Mutations in a minibinder against D,D-heptose 1,7-bisphosphate phosphatase

The target is D,D-heptose 1,7-bisphosphate phosphatase, an enzyme of bacterial heptose biosynthesis. The site is an exposed helix and its surrounding loops, which a 94-residue minibinder meets mainly through its own first helix. All structures and effects on binding described here are inferred by computation, not observed.

Target sequence: MSCSIVSVSSAPRNAVTHTPGRQPCVFFDRDGVFNTTDGFVNSPEDLDRQLMPQAVEALARLSRETEAKLVLVTNQGGVGYGKMTPQQAEAILERLEERVEAAGGHFDAIYYCPNRKDEQAPDGQVSARKPEAGMFYAAAHDFGSSIDLADSYMVGDMTTDIAAGENSTRDMTTILLDTGMGGKDGHANVPADQHFADLSAAVDWLIPQLKR

Starting binder: RRRPGEDDPEQFNLFALAMRVLANPDDDEDDETKKLRKKLLSQFDEIAKIRPSEEARRVAALLAKKKMSKKEKKEALELLLKVVEKNKEEEERQ

Structure prediction before any mutation:
């Protein structure tokens, strides 16, 4: 079995202007943060039906008001289970990126893990699938000195998101939202550093933290 | 869509293993190991650039162990630092 990390972007990440010094990064899950979890998201049309417009606007505010790197890290096990192709999973992420861009926001990078929940990373590799930290380390590798994981944030709706942030580095600030699963997934027993009703409230708090 | 860095899986794998250890110190870490870890973290970009080699693969194998004793962890980090320093010296000669 192997554990894969797939980078998806509407713009080349290697061409991003170098920022002097290390910058914080805000990492986000997709499900339960930008779209509801009432059903599966198997197509761009499903994403549109389940999109939370206030979350898209919140990301746009964060994009406009801060210089933080904004990175999506999402488990997309539907690919590994054969429920969708990699191309379909990527089309859904591109639709989200389009909606964010239409609102005036952006992601600096998007990573997803296509592996099933029961897939193990090959011996000698770090797993990409949350609650493991491989996607965070992929971002750190790609952005290099532009990112400081210890001065960064993870925003999610599940305890696996909180655990993933903490597994990447103990210094990461973890943020749990009441949307989606609201931390009631039962997969990990790890308290978050911050709790908010939704992404809009989280962004209200994040902006003053990041403007320094 | 895919980054060029994904064409060098050994380089990424060593980086990820190193970060997992460096970013997650033991609660009872001794001073010597703490100093070593902080020195390695200050060389973040150099760790990302380590070229494949027998030494790099040996370090990756040590860092991949799911449970390391404090002594094993210190030895792995000492070897990692040697690999980082050797890679830097080779880069400077070129």
């Amino acid at each position: 079995m192997s554990c894969s990390i797939v980078s998806v972007s509407s713009a080349p990440r290697n061409a991003v202007t170098h920022t002097p010094g290390r910058q914080p990064c805000v990492f986000f899950d997709r499900d339960g943060v930008f779209n509801t979890t009432d059903g599966f998201v198997n197509s761009p049309e499903d994403l549109d039906r389940q999109l939370m417009p206030q979350a898209v606007e919140a990301l746009a505010r964060l994009s406009r008001e801060t210089e933080a790197k904004l990175v999506l890290v999402t488990n997309q096990g539907g690919v590994g289970y054969g429920k969708m192709t990699p191309q379909q999973a990527e089309a859904i992420l591109e639709r989200l990126e389009e909606r964010v861009e239409a609102a005036g926001g952006h992601f600096d990078a998007i990573y997803y893990c296509p592996n099933r929940k029961d897939e193990q990373a090959p011996d000698g590799q770090v797993s990409a699938r949350k609650p493991e930290a491989g996607m965070f380390y992929a971002a750190a590798h790609d952005f290099g000195s532009s990112i400081d994981l210890a001065d960064s944030y993870m925003v999610g709706d599940m305890t696996t998101d909180i655990a993933a942030g903490e597994n990447s580095t103990r210094d990461m600030t973890t943020i749990l939202l009441d949307t989606g699963m609201g931390g009631k997934d039962g997969h990990a027993n790890v308290p978050a550093d911050q709790h908010f009703a939704d992404l809009s409230a989280a962004v209200d708090w994040l902006i003053p933290q990041l403007k320094r | 869509r895919r980054r060029p860095g994904e064409d060098d899986p050994e380089q990424f794998n060593l980086f990820a293993l190193a970060m997992r250890v460096l970013a997650n110190p033991d609660d009872d870490e001794d001073d010597e190991t703490k100093k070593l870890r902080k020195k390695l973290l200050s060389q973040f970009d150099e760790i990302a650039k380590i070229r494949p080699s027998e030494e790099a693969r040996r370090v990756a194998a040590l860092l991949a162990k799911k449970k390391m004793s404090k002594k094993e962890k210190k030895e792995a980090l000492e070897l990692l630092l040697k690999v980082v320093e050797k890679n830097k010296e080779e880069e400077e000669r070129q």

The target helix carries Tyr137, Ala138, Ala140 and His141, and is flanked by loops at Gly124–Val126, Gly144–Ser145 and Thr169–Arg170. Each mutant is made from and compared with the incumbent, the best design so far. Mutated residues always belong to the binder.

1. Phe12→Tyr + Asp45→Glu. Phe12, in helix 1, lies against target Ile5, Tyr137, Ala138 and His141, while Asp45, in helix 3, hydrogen-bonds to the backbone of target Ser145. The mutant ranks far lower and cannot be placed reliably. The added hydroxyl or the longer acid may fit poorly.

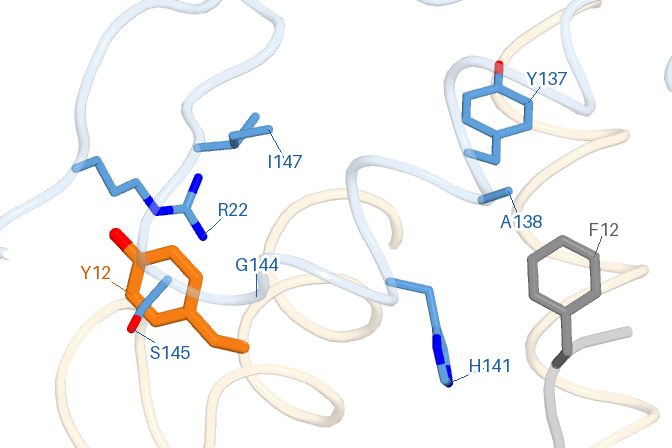
Phe12→Tyr overlaid on the earlier pose near target Tyr137, Ala138 and His141, with the old side chain gray, the new orange and target residues blue. These views use one predicted model apiece and draw its polar contacts as dashes; the text follows the consensus of the predictions, so the two can differ.

2. Ala16→Ile + Leu41→Ile. Ala16, in helix 1, contacts target Val126 and Tyr137; Leu41, in helix 2, grazes target Arg22. The pair ranks higher and becomes the incumbent. Ile16 keeps both partners, perhaps filling this hydrophobic patch better, and the Ile41 backbone hydrogen-bonds to Arg22. Either could explain the gain, which comes despite some lost packing elsewhere along helix 1.

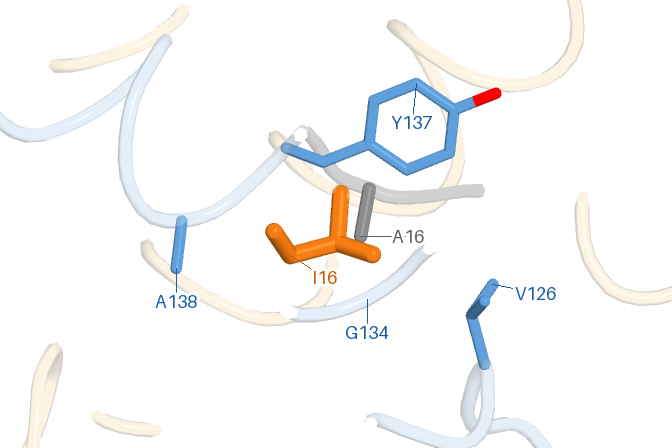
Ala16→Ile beside target Val126 and Tyr137.

3. Phe12→Asn + Ala48→Ile. Phe12 now rests on target Ala138 and His141, and Ala48, in helix 3, just reaches His141. Binding is predicted to be far weaker, and no dependable arrangement emerges. Replacing a ring with a small amide plausibly sacrifices nonpolar contact, though Ile48 may contribute.

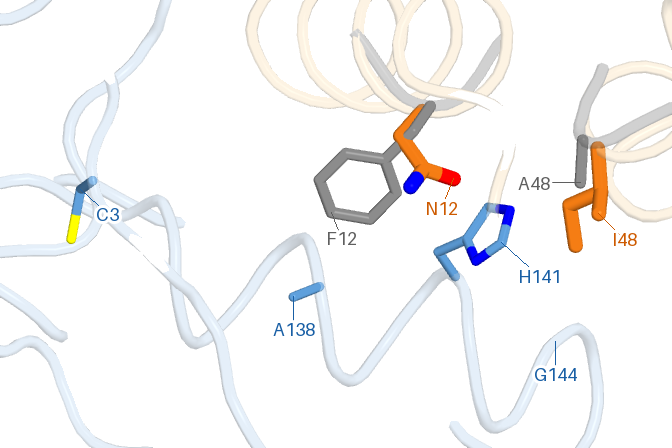
Phe12→Asn + Ala48→Ile with target Ala138 and His141.

4. Ile41→Phe. Ile41 makes the backbone hydrogen bond to target Arg22. This mutation is predicted to destabilize the complex. Phe41 only brushes Arg22, suggesting that the ring positions the backbone less favorably than β-branched isoleucine does.

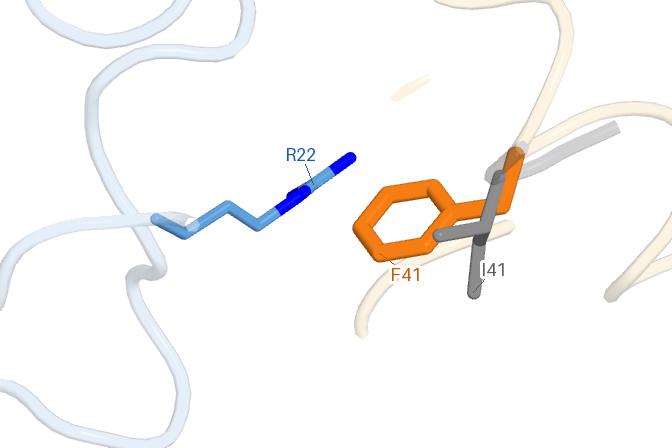
Ile41→Phe next to target Arg22.

5. Phe15→Tyr. Phe15, in helix 1, covers target Ala140 and His141. The mutant ranks far lower. The binder shifts and Tyr15 finds no lasting partner, possibly because a hydroxyl is costly to accommodate on this patch.

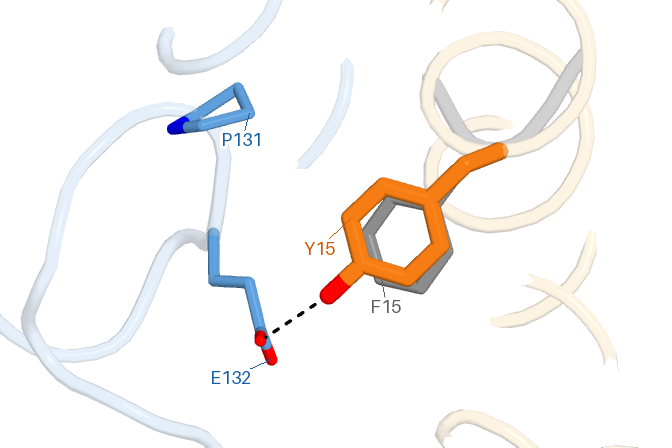
Phe15→Tyr near target Pro131 and Glu132, with the old binder overlaid on the mutant's pose.

6. Phe15→Tyr + Ile41→Lys. The original residues meet target Ala140 and His141, and target Arg22, respectively. Predicted binding is weaker. Here Tyr15 keeps both partners, so tyrosine can fit, whereas Lys41 loses Arg22. The contacts do not explain why adding lysine softens the previous penalty.

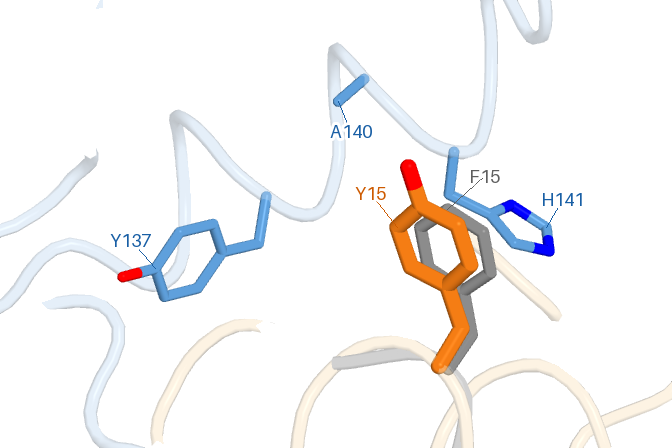
Phe15→Tyr with target Tyr137, Ala140 and His141.

7. Phe12→Val + Ile41→Lys. These replace the ring on target Ala138 and His141 and the residue bonded to target Arg22. The pair is predicted to destabilize the complex greatly, leaving its geometry uncertain. Valine may be too short to substitute for the ring, but its effect is not separated from lysine's.

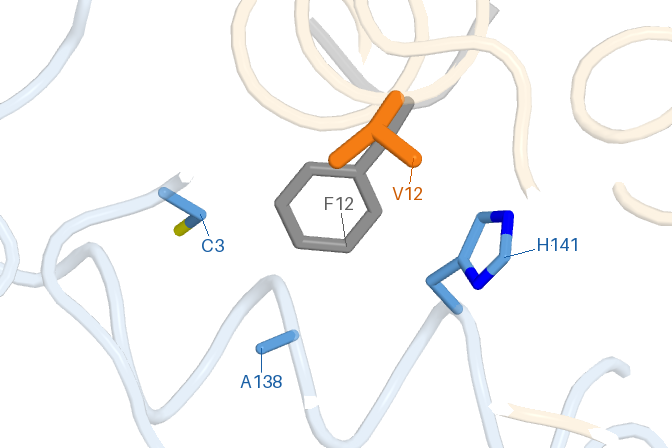
Phe12→Val overlaid on the earlier pose beside target Ala138 and His141.

8. Ala23→Val + Ala48→Val. The backbone of Ala23, at the end of helix 1, hydrogen-bonds to target Thr169, and Ala48 skims target His141. The ranking is essentially unchanged, and the incumbent stays. Val23 keeps the bond and leans on Thr169, while Val48 settles against His141. Both positions appear to have room, though filling it brings no net benefit.

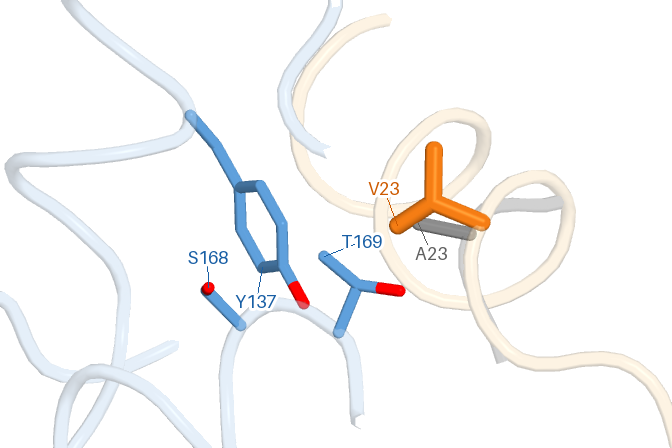
Ala23→Val near target Ser168 and Thr169.

9. Arg3→Leu + Phe12→Leu. Arg3, in the N-terminal loop, lightly contacts target Cys3 through Val6; Phe12 sits on target Ala138 and His141. The mutant is predicted to bind far more weakly. The binder moves, Leu3 has no persistent contact, and Leu12 retains only His141. Leucine may cover the helix less well than a flat ring, although either mutation could cause the shift.

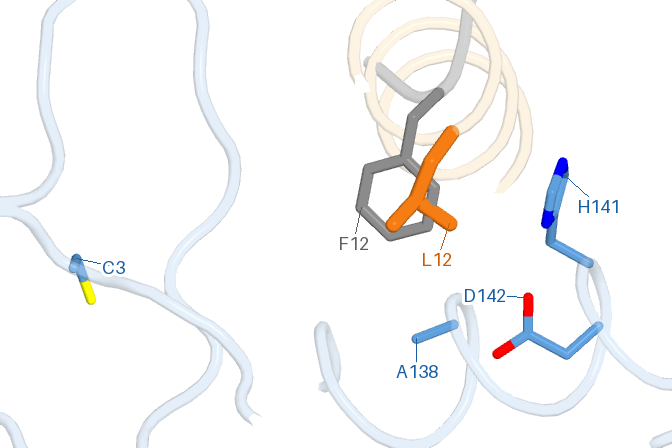
Phe12→Leu with target Ala138, His141 and Asp142.

10. Phe44→Pro. Phe44, in helix 3, lies against target Ala140 and Gly144. The mutation is predicted to stabilize the complex and is carried forward in a new incumbent. Pro44 fits against target Gly144 and Ser145; farther away, binder Arg1 reaches target Val8 and binder Arg2 forms a salt bridge with target Asp142. A compact, rigid residue probably suits the close approach to this target loop.

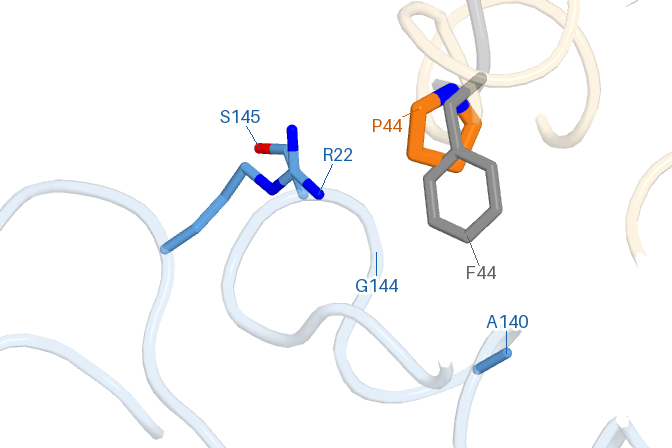
Phe44→Pro beside target Ala140, Gly144 and Ser145.

11. Arg20→Gln + Asn24→Gly. Arg20, in helix 1, lies along target Val126 and Tyr137. Asn24, in the following loop, hydrogen-bonds to Tyr137 and the backbone of target Asn167 and Ser168. The mutant ranks far lower. Gln20 keeps its partners, but Gly24 merely grazes Ser168, and binder Asp27 loses its salt bridge to target Arg170. The missing polar contacts are a likely cause, although neither mutation is isolated.

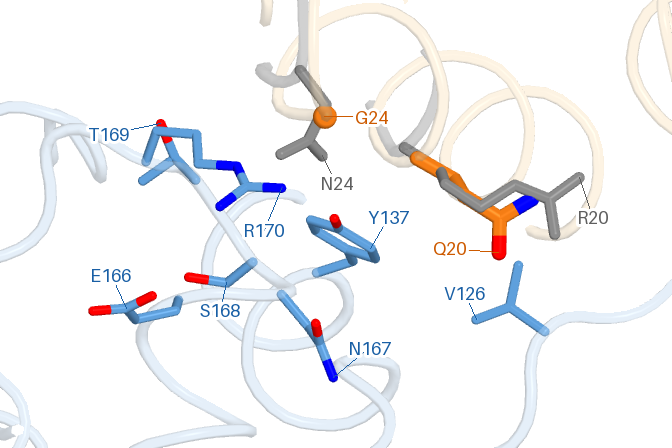
Arg20→Gln + Asn24→Gly with target Val126, Tyr137, Asn167 and Ser168.

12. Phe15→Asp + Leu17→Ala. Phe15 covers target Ala140 and His141, while nearby Leu17 brushes target Gly124 and Val126. Weaker binding is predicted. Asp15 hydrogen-bonds to His141 but leaves Ala140, Ala17 stays peripheral, and binder Pro44 loses its loop contacts. The new bond apparently cannot repay the lost nonpolar surface.

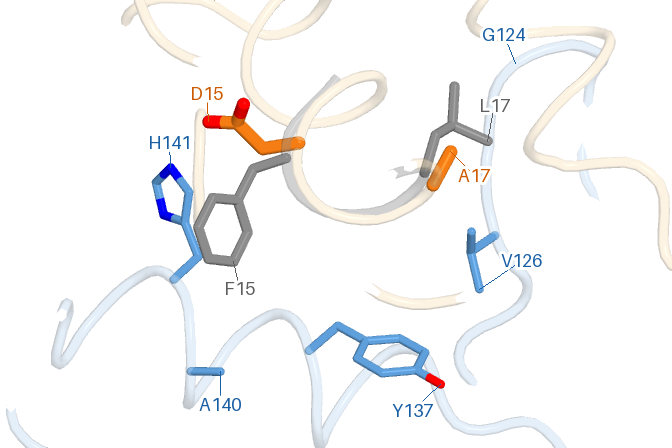
Phe15→Asp + Leu17→Ala with target Val126, Ala140 and His141.

13. Asn24→Ser + Asp45→Pro. Asn24 bonds to target Tyr137, Asn167 and Ser168; Asp45 now pairs with target Arg13 and hydrogen-bonds to target Ser145. Together the mutations are predicted to destabilize the complex severely, and no reliable placement results. Serine may be too short to make the amide's bonds, and proline has no carboxylate to offer.

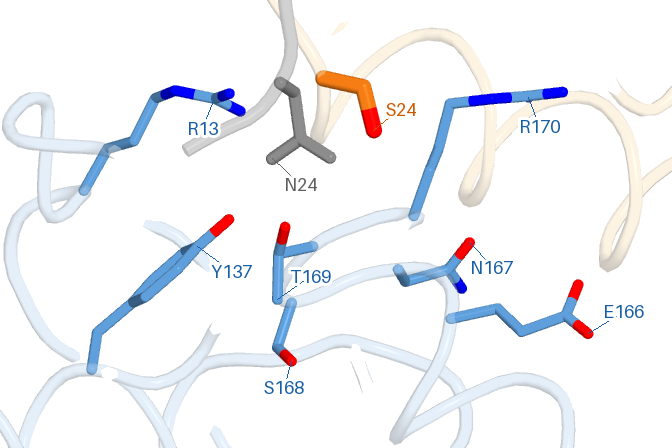
Asn24→Ser near target Tyr137, Asn167 and Ser168.

14. Asn24→Leu. Only the amide linking target Tyr137, Asn167 and Ser168 is replaced. The mutant ranks far lower. Leu24 makes just a glancing contact with target Arg170. Because leucine is similar in size, the loss points to hydrogen bonding, consistent with the glycine and serine mutants.

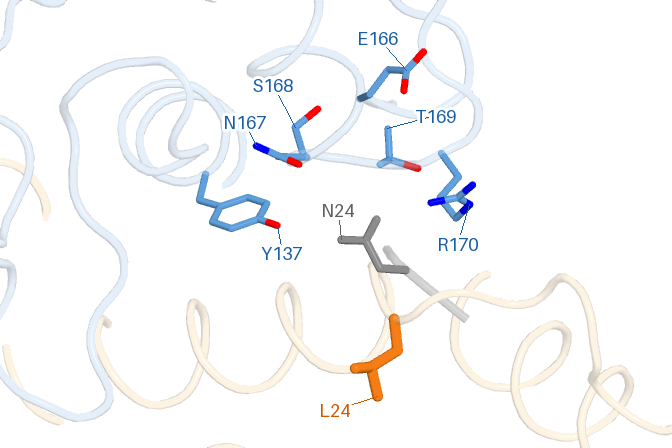
Asn24→Leu with target Tyr137, Asn167, Ser168 and Arg170.

15. Phe12→Leu + Asp26→Tyr. Phe12 contacts target Ala138 and His141, and loop residue Asp26 skims target Arg170. The mutant is predicted to bind more weakly. Leu12 again keeps only His141, Tyr26 has no stable partner, and binder Arg2 loses its bonds to target Ser7 and Asp142. Poorer coverage of Ala138 would fit both Leu12 mutants.

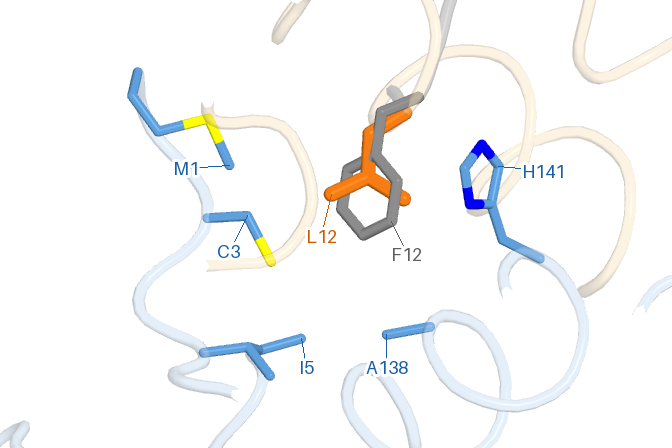
Phe12→Leu beside target Ile5, Ala138 and His141.

16. Phe15→His. The phenyl ring spans target Ala140 and His141. Its replacement ranks lower. His15 touches and hydrogen-bonds to His141 but gives up Ala140, and binder Pro44 loses its loop contacts. Taken with tyrosine and aspartate, this suggests that the position prefers a wholly nonpolar ring.

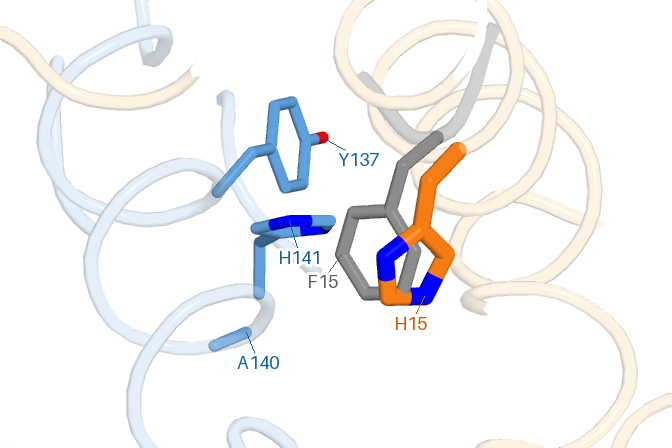
Phe15→His next to target Ala140 and His141.

17. Pro25→Ala + Pro44→Arg. Loop residue Pro25 grazes target Arg170, and Pro44 rests on target Gly144 and Ser145. The pair is predicted to destabilize the complex. Ala25 remains marginal, while Arg44 trades the packing for a hydrogen bond to the backbone of target Ile147. That trade, or added flexibility at either position, may be responsible.

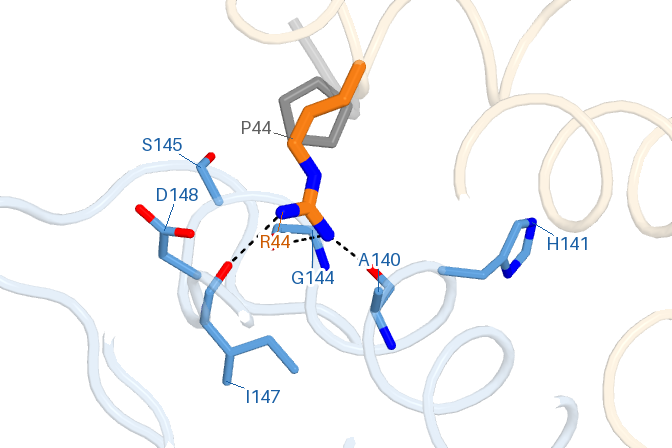
Pro44→Arg with target Gly144, Ser145 and Ile147.

18. Arg2→Asn + Pro44→Arg. Arg2 bonds backbone to backbone with target Ser7 and pairs with target Asp142; Pro44 meets target Gly144 and Ser145. The mutant ranks lower. The binder shifts, Asn2 only brushes target Arg13, and Arg44 again bonds to target Ile147. Losing the charge pair and losing the proline's fit could both contribute.

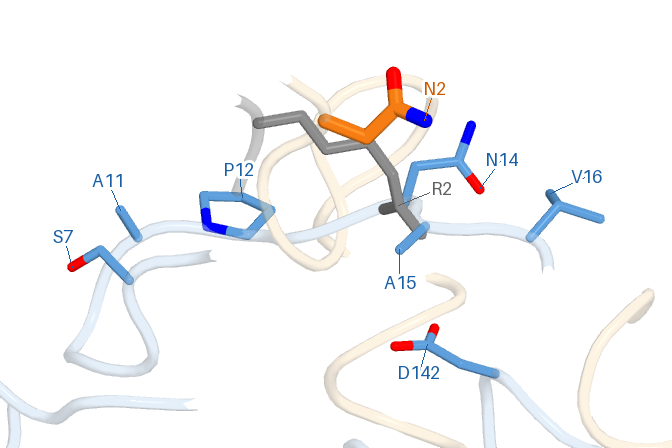
Arg2→Asn near target Ser7 and Asp142.

The best design overall is mutant 10, which carries Ala16→Ile + Leu41→Ile + Phe44→Pro. It ranks far higher than the starting binder, and its interface is predicted with confidence.

Final binder: RRRPGEDDPEQFNLFILAMRVLANPDDDEDDETKKLRKKLISQPDEIAKIRPSEEARRVAALLAKKKMSKKEKKEALELLLKVVEKNKEEEERQ

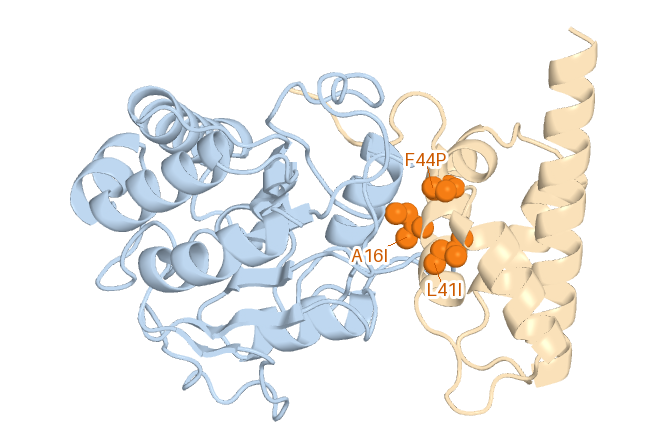
The final complex, with the target pale blue, the binder pale orange and side chains that differ from the start as orange spheres.

The predictions favor a binder with a nonpolar center: Phe12 and Phe15 over target Ala138, Ala140 and His141, and Ile16, supported by Met19 and Arg20, on the patch formed by target Val126 and Tyr137. Around it they favor the Asn24 amide bonded to target Tyr137, Asn167 and Ser168, a compact Pro44 against target Gly144 and Ser145, and Ile41 near target Arg22. Binder Arg2, Asp27 and Asp45 supply charges complementary to target Asp142, Arg170 and Arg13, respectively. Single mutations support the choices at positions 15, 24, 41 and 44; the rest depend on paired mutations or modelled contacts.

The predictions argue against polar groups at position 15, any tested replacement of Phe12 or Asn24, and bulky or long side chains at positions 41 and 44. Extra nonpolar bulk at positions 23 and 48 appears tolerated but unrewarded, and new hydrogen bonds are not favored where they displace existing packing.